Side-chain replacements in a minibinder against an ABM domain-containing protein

The target is an ABM domain-containing protein from Actinomycetes.

Target sequence: MTVEYIRYRIAEPDRRTAFEKAYAAAASHLYAAPQCLAYELSRGVEEPERYVLRIEWSSVHDHEQGFRHGPHFPPFLAEIRPYAGDVEEMTHYERTLVVDKRRM

Starting minibinder sequence: MTDAEARARILRLIVRKKQLLNQMKREPGTPGGFAAILEFWDAMAAIAKLEAYLSPGQRRELKAIDDRVHNAGQ

Modelled complex:
Amino acid sequence: MTVEYIRYRIAEPDRRTAFEKAYAAAASHLYAAPQCLAYELSRGVEEPERYVLRIEWSSVHDHEQGFRHGPHFPPFLAEIRPYAGDVEEMTHYERTLVVDKRRM
Amino acid sequence: MTDAEARARILRLIVRKKQLLNQMKREPGTPGGFAAILEFWDAMAAIAKLEAYLSPGQRRELKAIDDRVHNAGQ
Repeated sequence: MTVEYIRYRIAEPDRRTAFEKAYAAAASHLYAAPQCLAYELSRGVEEPERYVLRIEWSSVHDHEQGFRHGPHFPPFLAEIRPYAGDVEEMTHYERTLVVDKRRM
Repeated sequence: MTDAEARARILRLIVRKKQLLNQMKREPGTPGGFAAILEFWDAMAAIAKLEAYLSPGQRRELKAIDDRVHNAGQ
């Protein structure tokens, strides 16, 4: 299982509510993709212009080959297209055994 | 790969990312604009992989360059 972090900088304050709404709309396309196990959009406390999207993918391969080449990616991209250039970082992490599982 | 080779490739990707950013703004909602988004994100992923060959100081230098290029001309 792989965790992806996508970091955004939304420089103009009046674009931030629209950005959050765009991701709320785009979330249905992540939900529809079986490769996506979880997602969460968070706004920076110290840097309120910055956001991090945390996505759990079944694997890097399933993200890059499954989702990005699958039918749910074009409508997901269309929803967030106005903010695609605001991405500052896209990185993948492998989960370690240091994890707290309270649900399941 | 050497750190010098990685640095050179990252610098070319930084320039390419700026070109793609400008294309996304020029061609919003067209097939060319969507292709530019995908290439922009792929360039970011390529930079992240190349950073494995760099020291923390080299990464900071290139990040500062990337930020300046990205924000140039608004």

All structures and changes in binding described here are computed predictions, not laboratory measurements.

1. M44, in the binder's second helix, rests against the target's V87, E88 and E89. True or false: M44V would boost predicted affinity? False; it goes down, and the starting design stays. The mutant cannot be placed reliably on the target. In this sequence, the shorter valine may not make up for the loss of methionine's reach.

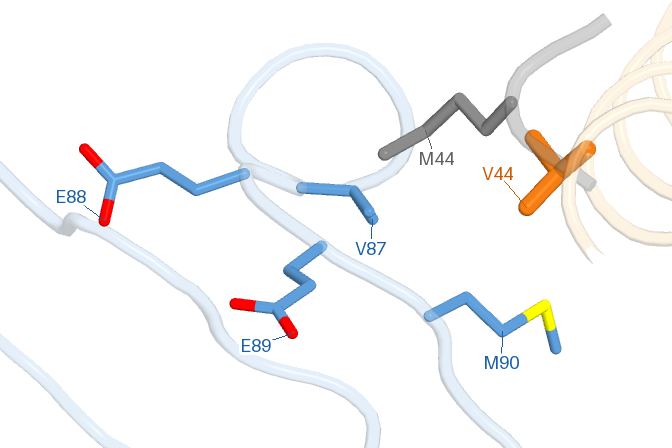
M44V beside target V87, E88, E89 and M90, with the old side chain in gray, the new one in orange and the target's residues in blue. Here and below, any dashes link polar atoms that lie close in one sampled model; only those that persist from model to model count as bonds in the text.

2. The binder's loop residue P28 only grazes the target's R81. Is P28G an upgrade over the starting design? No, it is a predicted downgrade, with no dependable bound arrangement. Proline restricts the backbone and glycine frees it, so the cost may come from a looser loop.

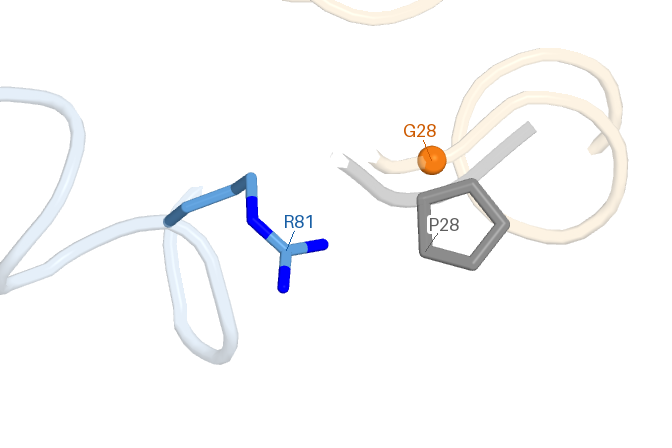
P28G near target R81, with the mutant laid onto the earlier design's pose.

3. L21, in the binder's first helix, lies against the target's G85. Would the L21V mutant outcompete the starting design for the target? No, it would be expected to lose. Its position on the target is uncertain. Glycine has no side chain to meet a partner halfway, and valine may be too short to close the gap.

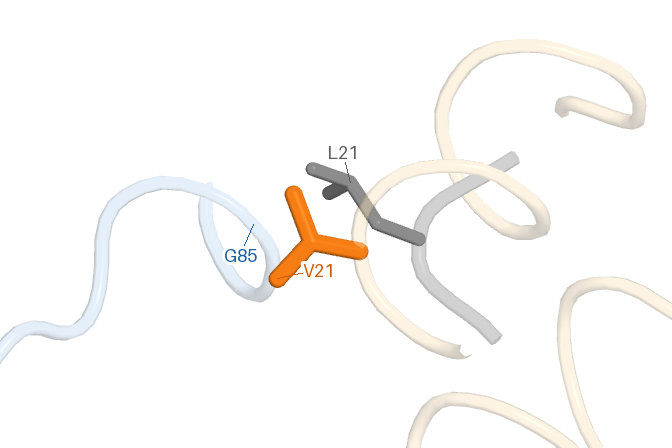
L21V with target G85.

4. K63, in the binder's third helix, makes marginal contact with the target's E88. True or false: K63E would strengthen binding? False; computed affinity falls. No convincing complex emerges, but putting a negative charge in place of a positive one near E88 plausibly introduces repulsion.

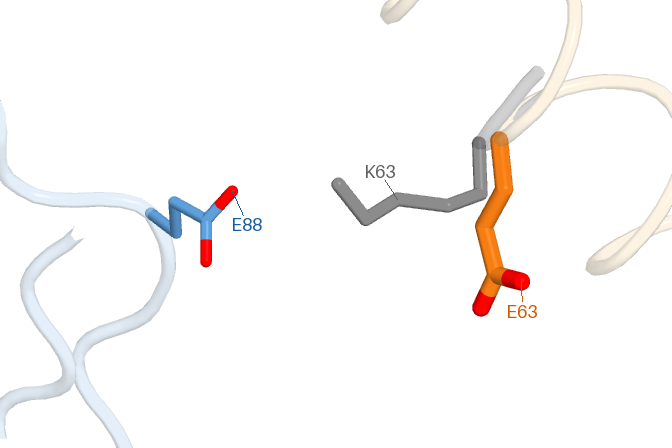
K63E near target E88, overlaid on the earlier design's pose.

5. Is K63Y, which exchanges that same binder lysine near the target's E88 for an uncharged aromatic residue, an upgrade? No, it is modelled as a downgrade, again without a reliable placement. Since glutamate and tyrosine both lose, lysine's positive charge may be useful even with so little direct contact.

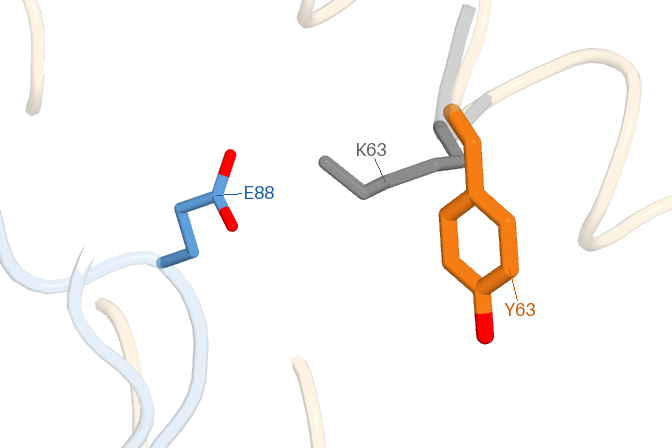
K63Y near target E88, overlaid on the earlier design's pose.

6. Would the M44H mutant, with histidine where the binder's methionine meets the target's V87, E88 and E89, outcompete the starting design? No, the prediction is that it would lose, so the starting design remains the best so far. The bound structure is unresolved. A rigid, polar ring may fit this stretch of the target less comfortably than a nonpolar side chain does.

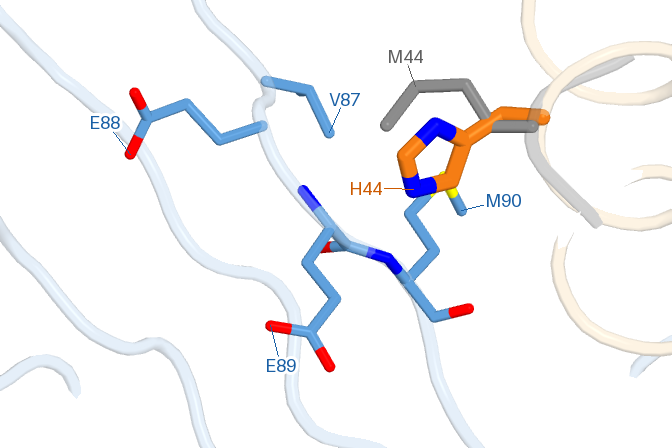
M44H with target V87, E88, E89 and M90, overlaid on the earlier design's pose.

7. D67, in the binder's third helix, has no consistent contact with the target. True or false: D67R would boost affinity? True, predicted affinity goes up, and D67R is carried forward. The arginine has no steady partner in this mutant either, so the contacts do not explain the gain.

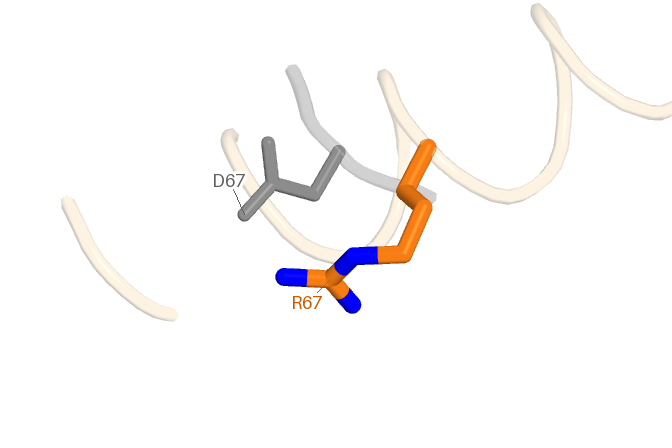
D67R, with no target residue close enough to be drawn.

8. In the best design so far, F34 in the second helix leans on the target's L77 and R81. Is F34W an upgrade for binding? No, it is a computed downgrade. Tryptophan keeps both contacts and also reaches the target's P74. Touching more of the target is not enough here, perhaps because extra aromatic bulk is a poor match for a spot beside a charged arginine.

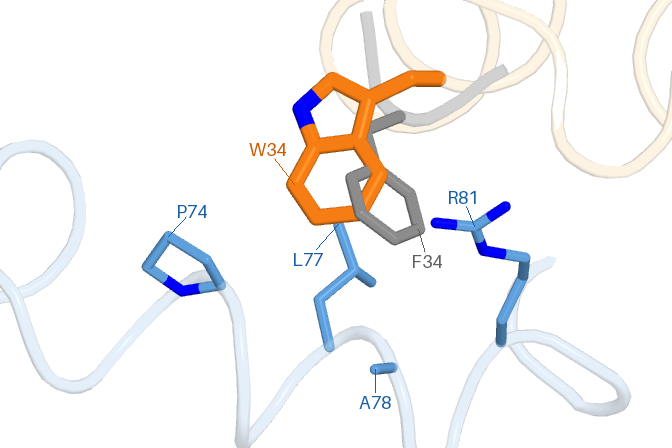
F34W with target P74, L77, A78 and R81.

9. The binder's I37, also in the second helix, nestles among the target's helical residues L77, R81 and A84. Would the I37L mutant outcompete the best design so far? No, it is predicted to lose by a wide margin, and it finds no trustworthy position on the target. Leucine matches isoleucine in size and greasiness but branches at a different carbon, which suggests that this site depends on exact shape.

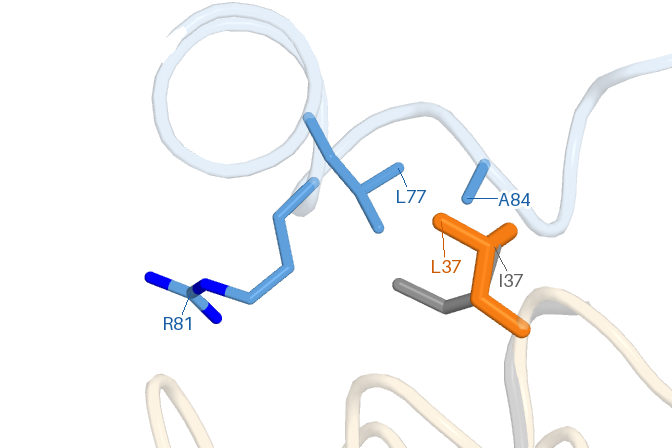
I37L with target L77, R81 and A84, overlaid on the earlier design's pose.

10. True or false: F34D, which puts a small acidic residue where the binder's phenylalanine meets the target's L77 and R81, would raise affinity? True, predicted affinity rises sharply, and F34D joins D67R in the best design so far. The aspartate still touches L77 and forms a salt bridge with R81. Pairing with the arginine's charge appears to be worth more than covering it with either aromatic side chain.

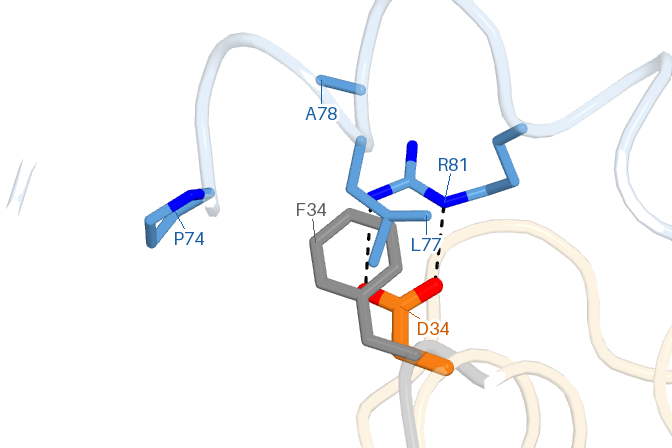
F34D with target P74, L77, A78 and R81.

11. L38, in the binder's second helix, now sits against the target's F73. Is L38W an upgrade over the best design so far? No, predicted binding takes a step down. Tryptophan contacts the target's R68 as well as F73, so no lost partner accounts for the result. The large ring may simply fit this space less well than leucine.

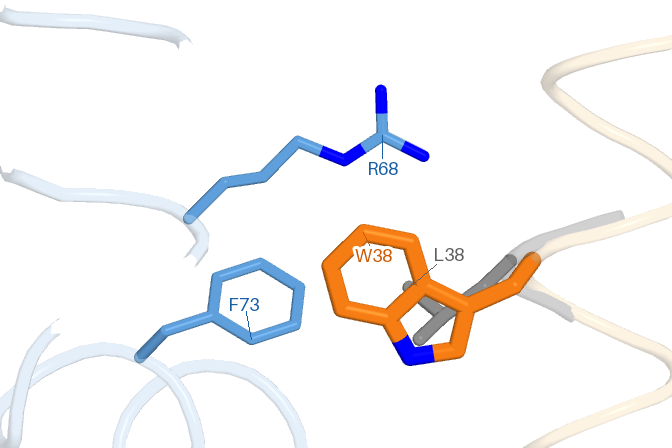
L38W with target R68 and F73.

12. D42, in the binder's second helix, forms a salt bridge with the target's R68. Would the D42I mutant outcompete the best design so far? No, it would be expected to lose. Isoleucine makes no lasting contact with the target, although the binder's W41 gains one with the target's V87. That addition apparently does not repay the loss of the charge pair.

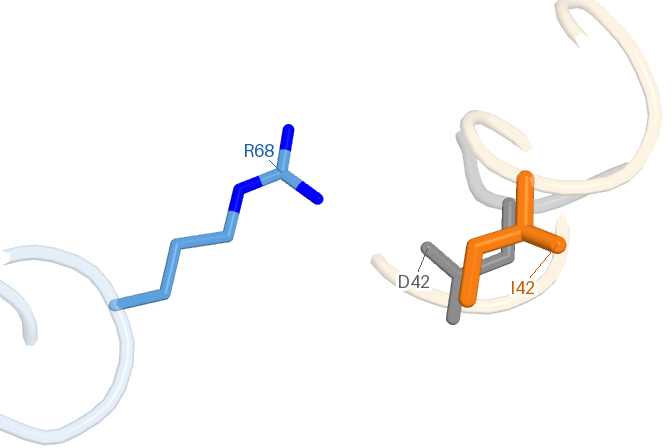
D42I with target R68.

13. True or false: L38D, which places a carboxylate where the binder's leucine meets the target's F73, would boost affinity? False; modelled affinity drops steeply. The mutant has no well-defined bound position. Aspartate is costly to pull out of water and offers a phenyl ring little nonpolar surface, which probably makes it a much poorer neighbor for F73.

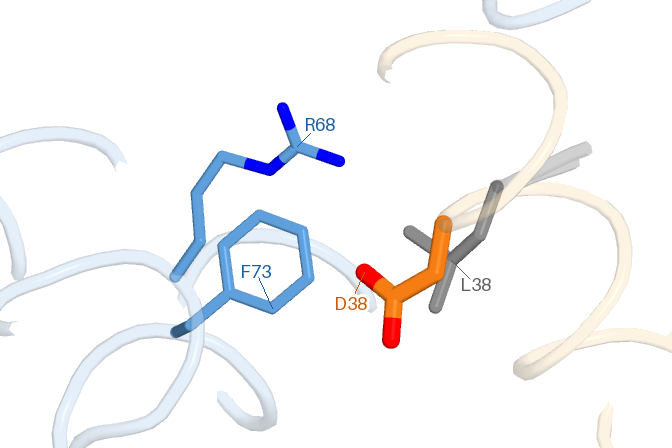
L38D with target R68 and F73.

14. The binder's M44 still lies along the target's V87, E88 and E89. Is M44V an upgrade over the best design so far, which carries F34D and D67R? Yes, it is a predicted upgrade, and it is kept. Valine contacts the target's strand residues E89 and M90. Elsewhere, binder L38 gains target R68 and binder W41 gains target V87, while binder E51 comes near the similarly charged target E89. The smaller side chain may let the helix settle more snugly. The same replacement loses in the starting design, so its benefit seems to depend on F34D, D67R or both.

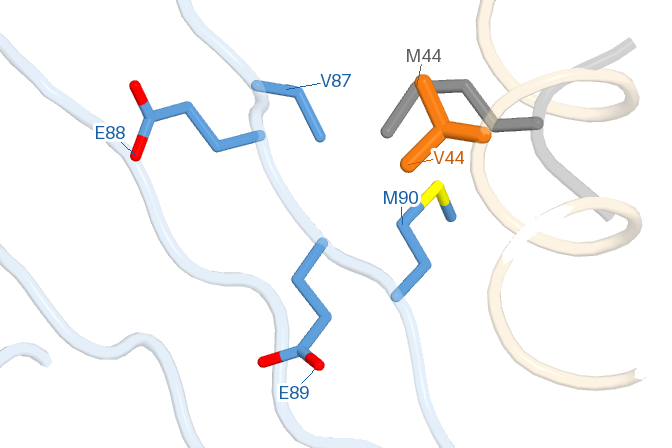
M44V with target V87, E88, E89 and M90.

15. F40, in the binder's second helix, covers the target's G85. Would the F40Y mutant outcompete the best design so far? Plausibly not; the two look evenly matched in the prediction, and F40 stays. Tyrosine preserves the contact and adds a hydrogen bond to the backbone of G85. That bond may only offset the ones its partners would otherwise make with water.

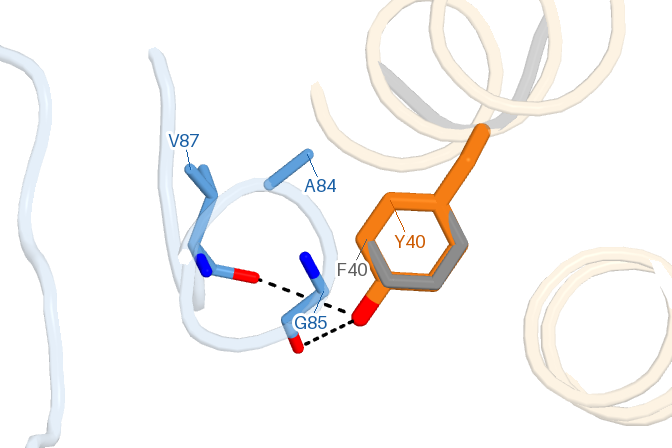
F40Y with target A84, G85 and V87.

16. In the best design so far, the binder's R67 lies near another positive charge, the target's R50. True or false: R67E would improve affinity? False; computed affinity stays about level, and R67 is retained. Glutamate removes the pairing of like charges but only brushes the target's R9. With opposite charges faring about equally, a specific charge interaction seems unlikely to matter much here.

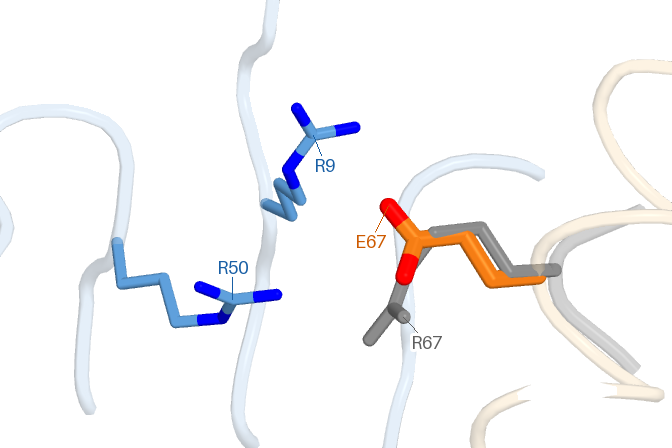
R67E with target R9 and R50.

17. W41, in the binder's second helix, touches the target's F73, L77, I80, A84, V87 and M90, and forms a hydrogen bond to the backbone of A84. Is W41D an upgrade for binding? No, it is a large predicted downgrade, with no credible placement on the target. Aspartate can neither fill this nonpolar site nor donate tryptophan's hydrogen bond, so the replacement probably removes the binder's main anchor.

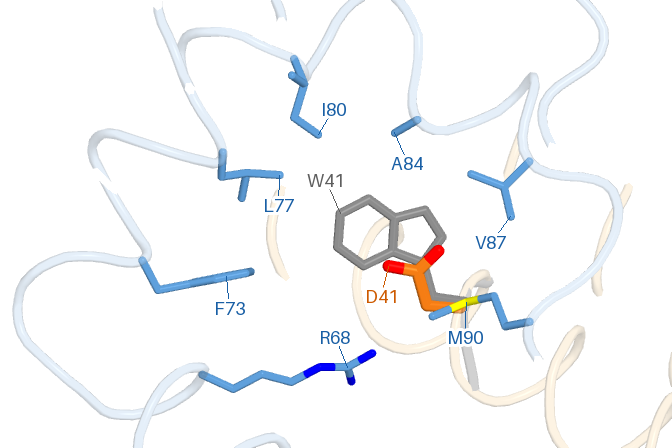
W41D with target R68, F73, L77, I80, A84, V87 and M90, overlaid on the earlier design's pose.

The best design overall carries F34D, M44V and D67R. It ranks far above the starting design in predicted binding, and its interface is modelled with confidence.

Final minibinder sequence: MTDAEARARILRLIVRKKQLLNQMKREPGTPGGDAAILEFWDAVAAIAKLEAYLSPGQRRELKAIDRRVHNAGQ

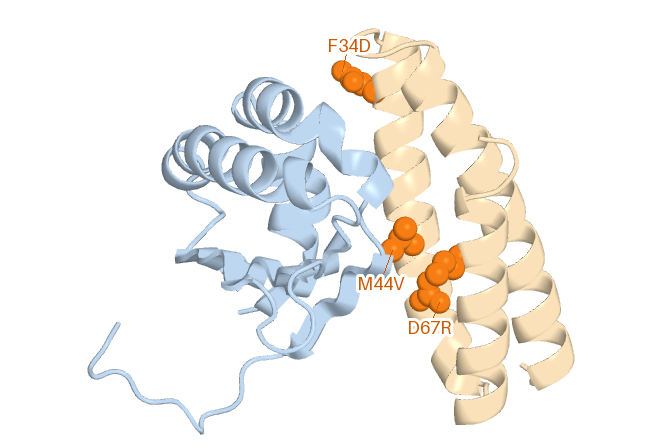
The whole final complex, with the target in pale blue, the binder in pale orange and the side chains that differ from the start as orange spheres.

What does this target want from a binder? The predictions favor a helix, here the binder's second, that brings closely fitting nonpolar side chains to the target's surface from F73 to M90. At its center is the binder's W41, which combines broad hydrophobic contact with a hydrogen bond to the target's backbone. Beside it, binder position 37 strongly favors isoleucine over leucine, and position 38 favors leucine over both a larger ring and an acid. Position 40 accepts either phenylalanine or tyrosine against the target's G85. Position 44 does best with valine in the design that has F34D and D67R, although methionine is preferred in the starting sequence.

Around that core, the predictions favor acidic residues facing the target's arginines: binder D34 with target R81, and binder D42 with target R68. Aspartate beats the hydrophobic alternatives tried at both positions. Outside the second helix, the binder's L21, P28 and K63 appear worth keeping, though they are tested only in the starting design. At binder position 67, arginine improves on aspartate for no clear reason, and glutamate later does about as well as arginine.

The changes most worth avoiding, by these predictions, are an acid in the nonpolar core at binder position 38 or 41 and a shift in branching at position 37. Enlarging position 34 or 38 to tryptophan is also disfavored, despite the added contacts. Matching the target's shape and charge appears to count for more than touching more of its surface.